# Nanobody variants against cysteine dioxygenase

Target, bacterial cysteine dioxygenase type I: MEPMDANTSHEHLSGNAVTWPAELDALRADPRHHRLLFENEIVRVLDTLIQPGDITELHTHCFAAALYVVSWSDFIRYDEKGNVILDSRSLSKTPEPNTALWTSAIDPHRLRNVGTAPLHIISTELKLYHETV

Starting nanobody (both chains are numbered sequentially): QVQLQESGGGLVQAGGSLRLSCAGSGRNSSYMSKAWFRQAPGKEREFVSSISYSGSSTVYRDSVKGRFTIARDNAANAVYLQMNSLKPEDTAVYYCAAEIPEFDYYYWGQGTQVTVSS

Structure prediction before any mutation:
């Protein structure tokens, strides 16, 4: 998703807040793999690091975020019932290190690193993104 | 592999309504966040609205908030955009897109034309 262009300058995005149980927040539910780097009233910056062979606890990310890819590895994402909802090995392209991406808030999931490199992402979560309107 | 197909576009007078549909295929399509984007001739593609996998989170471009409503039916593998109070400025090709979290909007449909006459 692009930032607003010149033809849409001054226009803001708005949306509904995501309301999952607070105990499922990544920092609370899965502190082994999610570390807080910085927080103020506008943003929360997380360091996510999942070593090869490791799996997260069930958790959510309740804010949309800009991601910086430090290191990428193949993963399997499971929903809260344990169903496989994505196996990254089936995708034809993957993010490159030292690039940035966007993600929406992420429903409750577990993530297993099935590759040989660390999965290491810095995310800047937008805390005010869901407050407008 | 996921495929997306839009339908429901057409010609409509200003003030009118249209409902766009996005049919997904592939089991994993129903686990993906979906969005509508649009592109008018000579302009860059712009975000219109998105909805999370569960439907619990929706986002709208401010210029469509209150006029457009996004919804999904995961049993049908479908996402909808109800567009009310249409304006000539809404004229564009509308694209359905599916997000893979951490991979951005990965899958895209072919688009459906919406034309709003004054």
């Amino acid at each position: 998703m692009e930032p607003m262009d010149a033809n849409t300058s001054h226009e803001h995005l708005s949306g509904n807040a995501v309301t999952w149980p607070a105990e499922l927040d990544a920092l609370r539910a899965d502190p082994r793999h999610h570390r807080l780097l910085f927080e103020n009233e506008i943003v929360r910056v997380l360091d996510t690091l999942i070593q090869p062979g490791d799996i997260t606890e069930l958790h959510t990310h309740c804010f949309a975020a800009a991601l910086y890819v430090v290191s990428w590895s193949d993963f399997i994402r499971y929903d809260e019932k344990g169903n496989v909802i994505l196996d990254s090995r089936s995708l034809s392209k993957t993010p490159e290190p030292n690039t940035a991406l966007w993600t929406s808030a992420i429903d409750p999931h577990r993530l297993r690193n099935v590759g040989t490199a660390p999965l290491h992402i810095i995310s800047t979560e937008l805390k005010l993104y869901h407050e407008t309107v | 592999q996921v495929q997306l197909q839009e339908s429901g576009g057409g010609l409509v007078q200003a003030g009118g309504s249209l409902r766009l549909s996005c049919a997904g295929s592939g089991r994993n399509s129903s686990y993906m966040s979906k969005a509508w984007f649009r592109q008018a001739p000579g302009k860059e593609r712009e975000f219109v609205s998105s909805i999370s996998y569960s439907g619990s989170s929706t986002v709208y471009r401010d210029s469509v908030k209150g006029r457009f409503t996004i919804a999904r039916d995961n049993a049908a593998n479908a996402v909808y955009l109800q567009m009310n109070s249409l304006k000539p400025e809404d004229t564009a090709v509308y694209y359905c897109a599916a997000e893979i979290p951490e991979f951005d909007y990965y899958y895209w449909g072919q688009g459906t034309q919406v034309t709003v006459s004054s």

All structures and binding outcomes here are computational predictions, and none has been measured.

## CDR2 and its neighbouring loops

The starting nanobody has no reliable pose, so its contacts are unknown. Is Tyr53 to Arg (CDR2) with Glu99 to Leu (CDR3) better, worse or a tie?

Prediction: Worse. The pose remains uncertain, leaving no contacts to explain why.

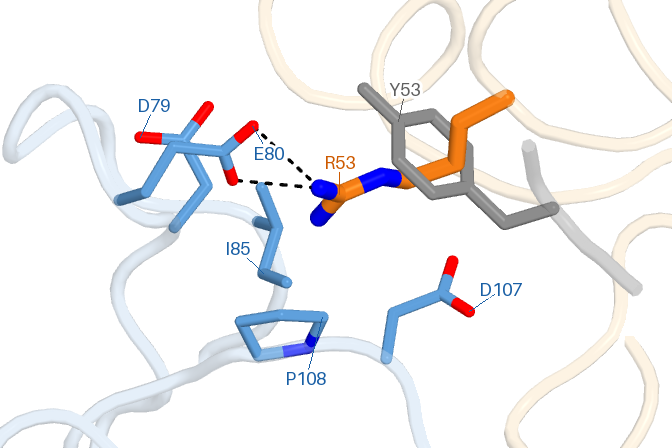
Tyr53 to Arg near target Asp79 and Asp107, with the old side chain gray, the new one orange and target residues blue. Throughout, dashed lines are the polar contacts of just the one model drawn; the discussion ignores those that don't recur across predictions.

Do Ser52 to Asn and Val59 to Thr, two CDR2 substitutions in the same starting design, favour or disfavour binding?

Prediction: They disfavour it. Again no dependable pose emerges, and the starting design remains the incumbent, the best so far.

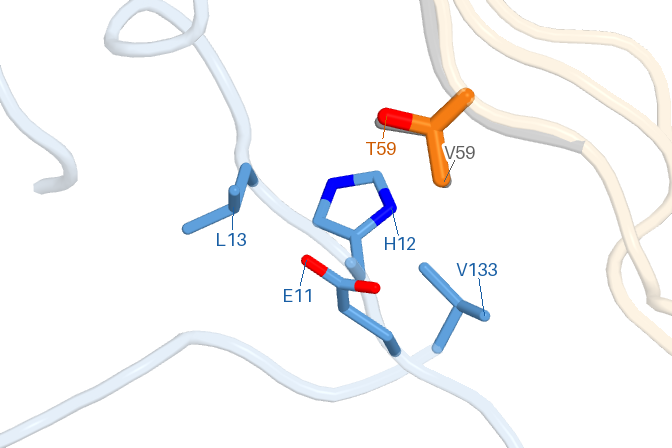
Val59 to Thr near target His12 and Leu13, with the old binder laid onto the new pose.

Are Ser33 to Thr (CDR1) and Ser57 to Ile (CDR2), neither with known contacts, likely to strengthen binding?

Prediction: Yes, greatly, and this variant becomes the incumbent. A defined pose appears, with Thr33 hydrogen-bonding to and resting against target Ser104, and Ile57 against target Ala105. Both branched side chains add nonpolar surface, which may help seat the loops, though their contributions cannot be separated.

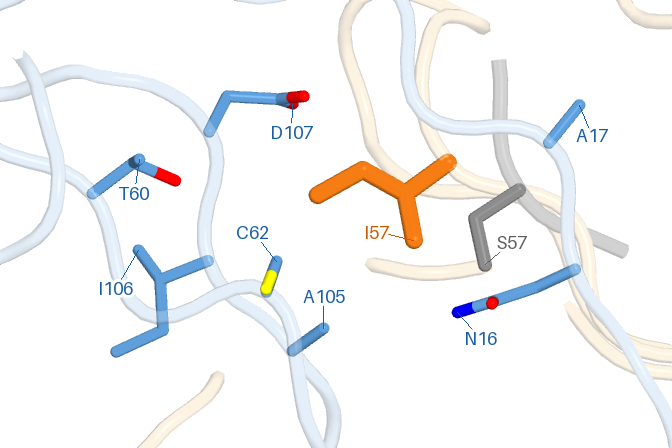
Ser57 to Ile near target Cys62, Ala105 and Asp107.

Ile57 touches target Ala105, while CDR3's Pro101 contacts target Ile106 and hydrogen-bonds through its backbone to target Arg77. Does binding survive Ile57 to Arg and Pro101 to Gly intact?

Prediction: No, it weakens sharply, and the pose becomes uncertain. A charge at a nonpolar contact or a floppier CDR3 could be responsible.

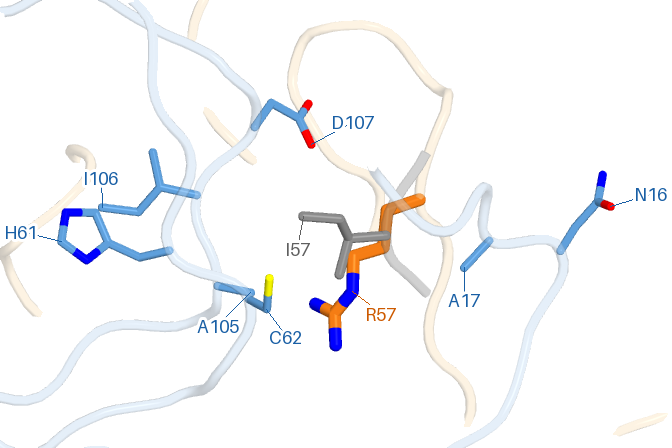
Ile57 to Arg near target Cys62, Ala105 and Asp107.

Ser52 hydrogen-bonds to target Asp107, and CDR3's Asp104 lies against target Leu101. If only improved binding earns a place, does Ser52 to Gly with Asp104 to Gln qualify?

Prediction: It doesn't; binding falls steeply. Gln104 adds contact with target Trp102, but Gly52 only grazes Asp107, and binder Thr58 loses a backbone hydrogen bond to target Ala17. The missing serine hydroxyl is a plausible cause.

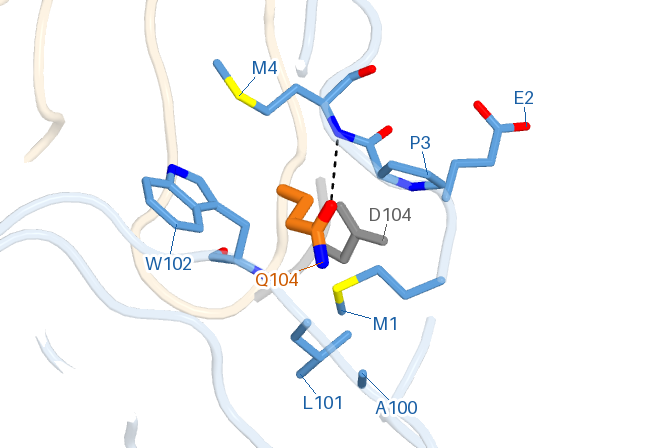
Asp104 to Gln near target Leu101 and Trp102.

## Along CDR3

Ile100 rests on target Leu86 and Leu91, and Pro101 meets target Arg77 and Ile106. How does Ile100 to Val with Pro101 to Gly rate: better, worse or tied?

Prediction: Much worse, with no trustworthy pose. Both Gly101 variants so far lose the pose, suggesting that proline's rigidity matters, although the shorter valine may contribute.

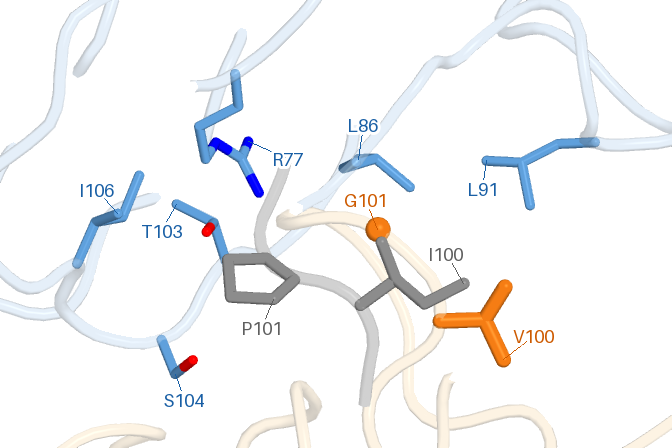
Pro101 to Gly and Ile100 to Val, laid onto the earlier pose near target Arg77, Leu86 and Ile106.

In CDR2, Ser56 touches target Trp20 and hydrogen-bonds to target Asp107; Phe103 contacts target Trp72, Phe75, Ser88, Leu91 and Pro95. What do Ser56 to Arg and Phe103 to Val do to binding?

Prediction: They favour it, and both carry forward. Arg56 keeps Trp20 and trades the Asp107 bond for hydrogen bonds to target Thr19. Val103 retains Phe75 and Leu91, while binder Tyr105 gains contacts with target Leu91 and Ser92. Arginine's reach may help, or a smaller residue may let CDR3 settle.

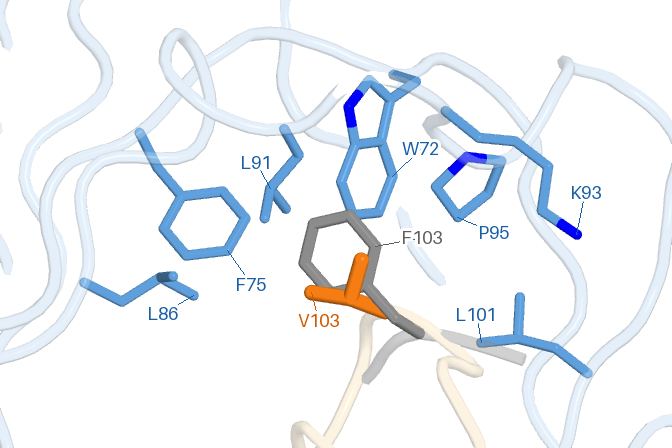
Phe103 to Val near target Trp72, Phe75 and Leu91.

Glu102 forms a salt bridge with target Arg77 and contacts target Leu67, Thr103 and Ile106; Tyr105 meets target Leu91, Ser92 and Lys93. Should Glu102 to Tyr and Tyr105 to Trp strengthen binding?

Prediction: No, they probably weaken it greatly. The pose shifts, and Trp105 finds no stable partner. Tyr102 gains target Phe75 and Leu111 but gives up the salt bridge, so extra nonpolar contact may be a poor substitute for charge pairing.

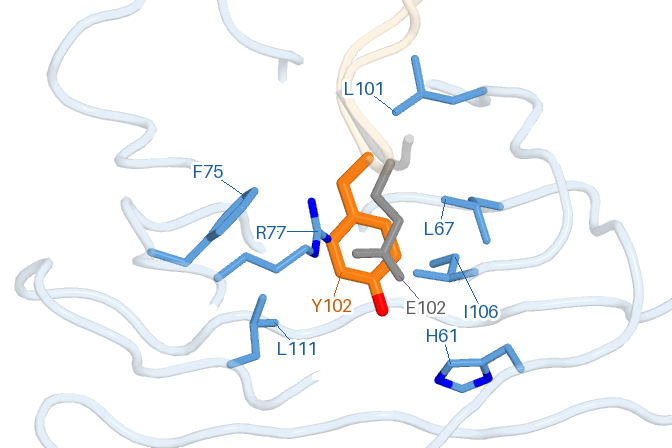
Glu102 to Tyr near target Phe75, Arg77 and Leu111.

Ile100 now touches target Leu86, with Pro101 still at target Arg77 and Ile106. Does binding withstand Ile100 to Tyr and Pro101 to His?

Prediction: No, it weakens markedly. Tyr100 reaches target Leu91, and His101 adds hydrogen bonds to target Thr103 and Ser104. However, the pose moves and binder Thr33 loses Ser104, suggesting that the larger rings displace existing contacts.

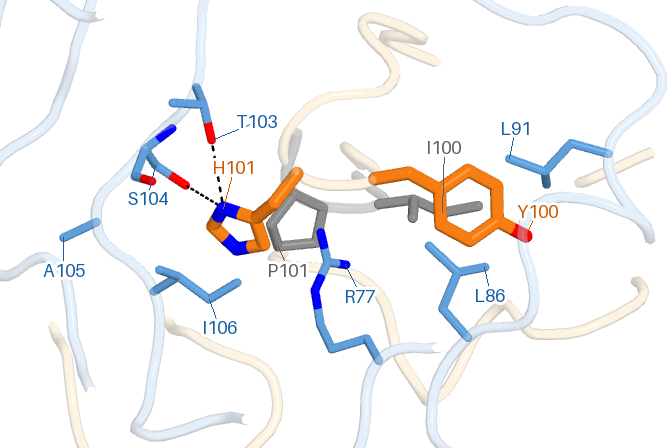
Pro101 to His and Ile100 to Tyr near target Arg77, Leu86 and Ser104.

## CDR1 and the surrounding contacts

CDR1's Asn28 only brushes target Ile85, while Tyr105 lies along target Leu91 to Lys93. With room only for improvements, do Asn28 to Tyr and Tyr105 to Glu make the cut?

Prediction: They do; binding rises, giving a new incumbent. Tyr28 covers target Ile85 and Leu86 and hydrogen-bonds to the backbone of target Asp87. Glu105 keeps just a hydrogen bond to target Ser92. Covering that nonpolar patch may explain the gain.

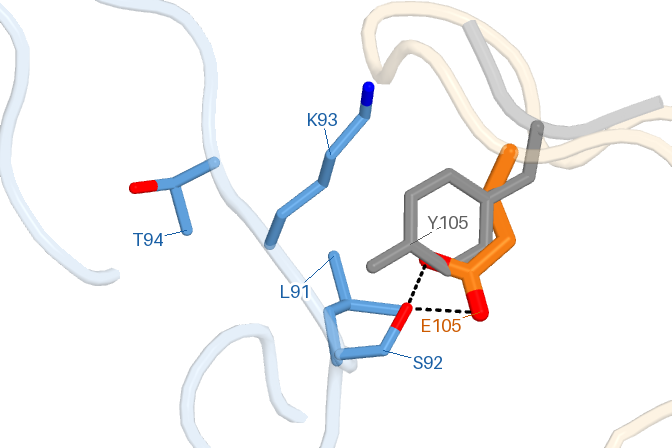
Tyr105 to Glu near target Ser92 and Lys93.

CDR2's Ser54 hydrogen-bonds to target Asp107 through side chain and backbone, and Pro101 adjoins target Arg77 and Ile106. Is Ser54 to Asp with Pro101 to Val better, worse or a tie?

Prediction: Far worse, and the pose is no longer clear. Asp54 could repel Asp107, and valine lacks proline's backbone constraint.

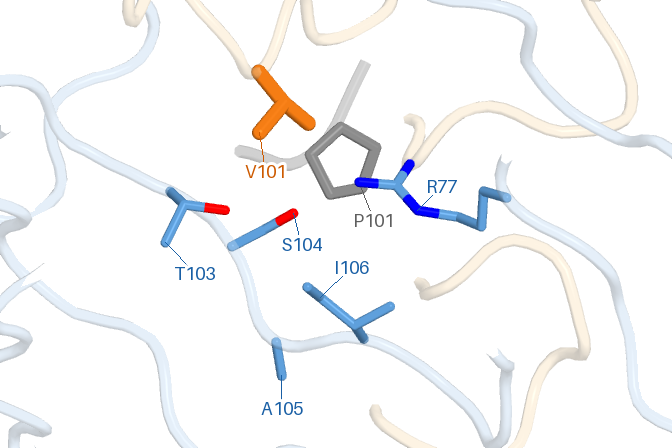
Pro101 to Val, laid onto the earlier pose near target Arg77 and Ile106.

Ile57 now sits against target Trp20, Ala105 and Asp107, and Glu105 bonds to target Ser92. Do Ile57 to Val and Glu105 to Ser help or hinder binding?

Prediction: They hinder it severely. Val57 barely reaches those neighbours, Ser105 has no lasting contact, and binder Arg56 loosens from target Thr19. Both replacements may simply be too short.

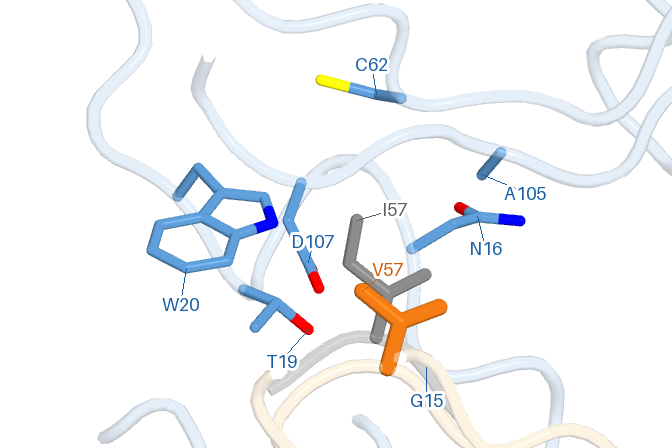
Ile57 to Val near target Trp20, Ala105 and Asp107.

Tyr28 contacts target Ile85, Leu86 and Asp87, and Thr33 holds target Ser104. Are Tyr28 to Asn and Thr33 to Ser, both returns to starting residues, likely to strengthen binding?

Prediction: No, it probably drops substantially. Asn28 scarcely meets Ile85, and Ser33 keeps its hydrogen bond but loses the close packing. Reduced nonpolar contact at either site could account for this.

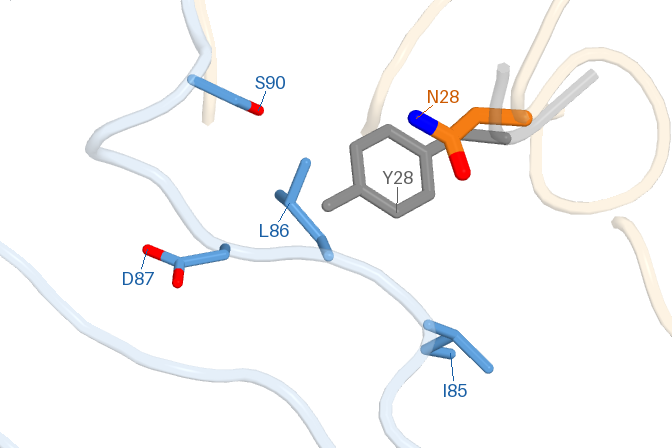
Tyr28 to Asn near target Ile85, Leu86 and Asp87.

## Where the three loops meet the target

Thr33 and Ser54 hydrogen-bond to target Ser104 and Asp107, respectively. Does binding stay intact with Thr33 to Tyr and Ser54 to Lys?

Prediction: No, it weakens greatly. Tyr33 bonds to the backbone of target Ala105 and Ile106, and Lys54 forms a salt bridge with target Glu80. Yet the original side-chain hydrogen bonds vanish, and binder Ile57 leaves target Trp20. These sites seem to suit small hydroxyl-bearing residues.

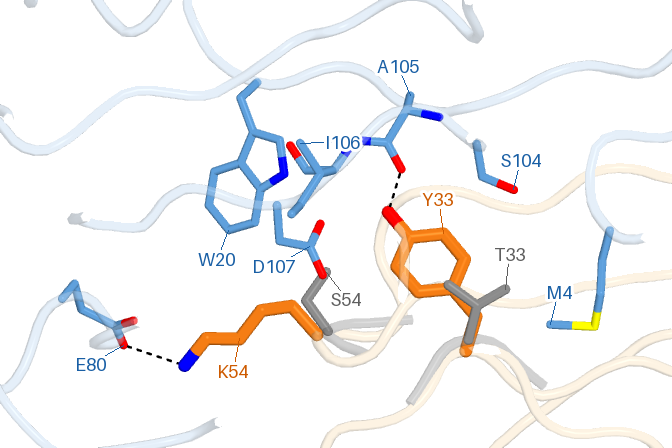
Thr33 to Tyr and Ser54 to Lys near target Glu80, Ser104 and Asp107.

Arg56 hydrogen-bonds to target Thr19 and lies on target Trp20, while Ile100 touches target Leu86. Judged solely on improved binding, do Arg56 to Leu and Ile100 to Trp qualify?

Prediction: They don't; binding goes well down. Leu56 keeps only Trp20. Trp100 adds target Ile85, but binder Tyr28 loses target Leu86 and Asp87. Lost hydrogen bonds and crowding between the rings are both possible causes.

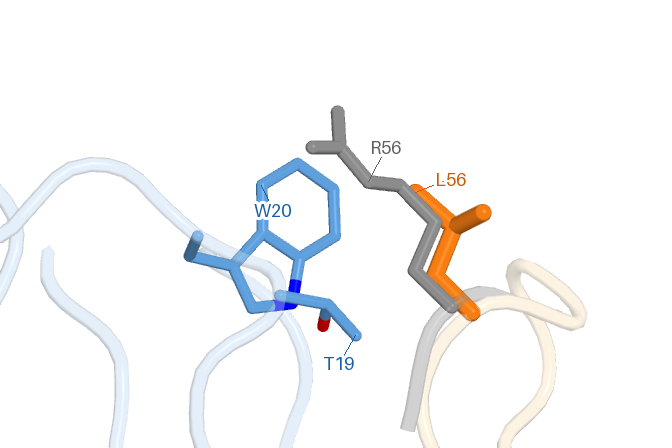
Arg56 to Leu near target Thr19 and Trp20.

Pro101 and Glu102 both engage target Arg77 and Ile106. Does Pro101 to Gly with Glu102 to His come out better, worse or level?

Prediction: Much worse, with a shifted pose. Gly101 only skims target Leu86, and His102 hydrogen-bonds to target Arg77 and Thr103 without a salt bridge. Rigidity, negative charge or both appear important here.

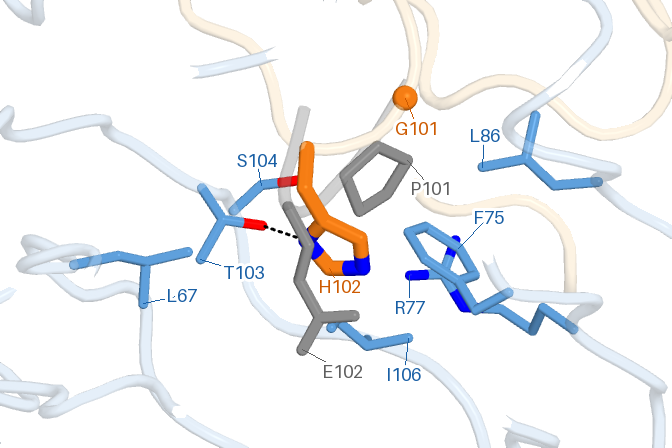
Glu102 to His and Pro101 to Gly near target Arg77, Thr103 and Ile106.

Tyr28 contacts target Ile85, Leu86 and Asp87; Tyr53 hydrogen-bonds to target Asp79 and rests on target Asp107. Do Tyr28 to Arg and Tyr53 to Trp favour or disfavour binding?

Prediction: They favour it, and both are kept. Arg28 retains only Leu86, and binder Glu105 loses its bond to target Ser92. Trp53, however, spreads across target Arg77, Ile85, Ile106, Asp107 and His109, while binder Tyr31 takes up the Asp79 bond. The broader ring plausibly drives the gain, though it is not tested alone.

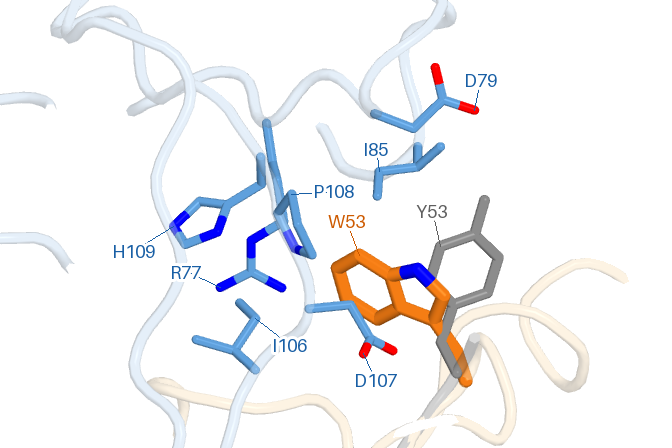
Tyr53 to Trp near target Arg77, Ile85, Ile106 and His109.

## What this target wants from a binder

That variant is the best overall, with a confidently modelled interface and far better predicted binding than the start.

Final nanobody: QVQLQESGGGLVQAGGSLRLSCAGSGRRSSYMTKAWFRQAPGKEREFVSSISWSGRITVYRDSVKGRFTIARDNAANAVYLQMNSLKPEDTAVYYCAAEIPEVDEYYWGQGTQVTVSS

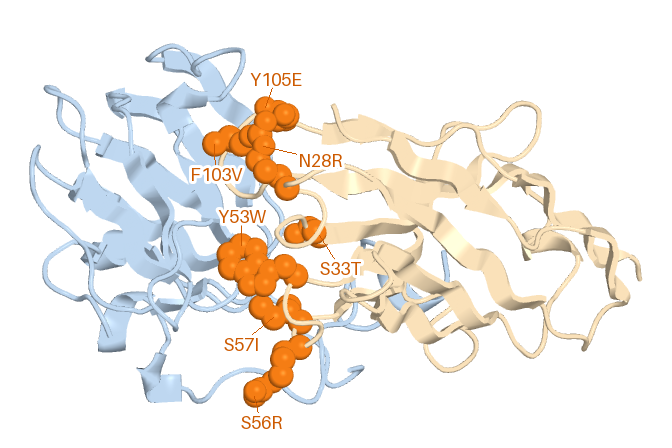
The final complex, with the target pale blue, the binder pale orange and side chains that differ from the start as orange spheres.

Because substitutions come in pairs, single-position preferences remain inferences. The predictions favour small hydroxyl-bearing side chains along the target's Ser104 to Asp107 loop: binder Thr33 for Ser104, and Ser52 and Ser54 for Asp107. Nearby, they favour a broad aromatic at binder position 53, Arg56 reaching target Thr19 and Trp20, and Ile57 against target Trp20, Cys62 and Ala105.

In CDR3, they favour rigid Pro101 and acidic Glu102 at target Arg77, flanked by aliphatic Ile100 on target Leu86 and Val103 on target Trp72, Phe75 and Leu91. Binder position 28 seems to need enough length to reach target Leu86.

They argue against replacing Pro101 or Glu102, resizing Ile100, shortening or charging Ile57, and putting bulk or charge at binder positions 33 and 54. New contacts offer little predicted benefit when they displace established ones.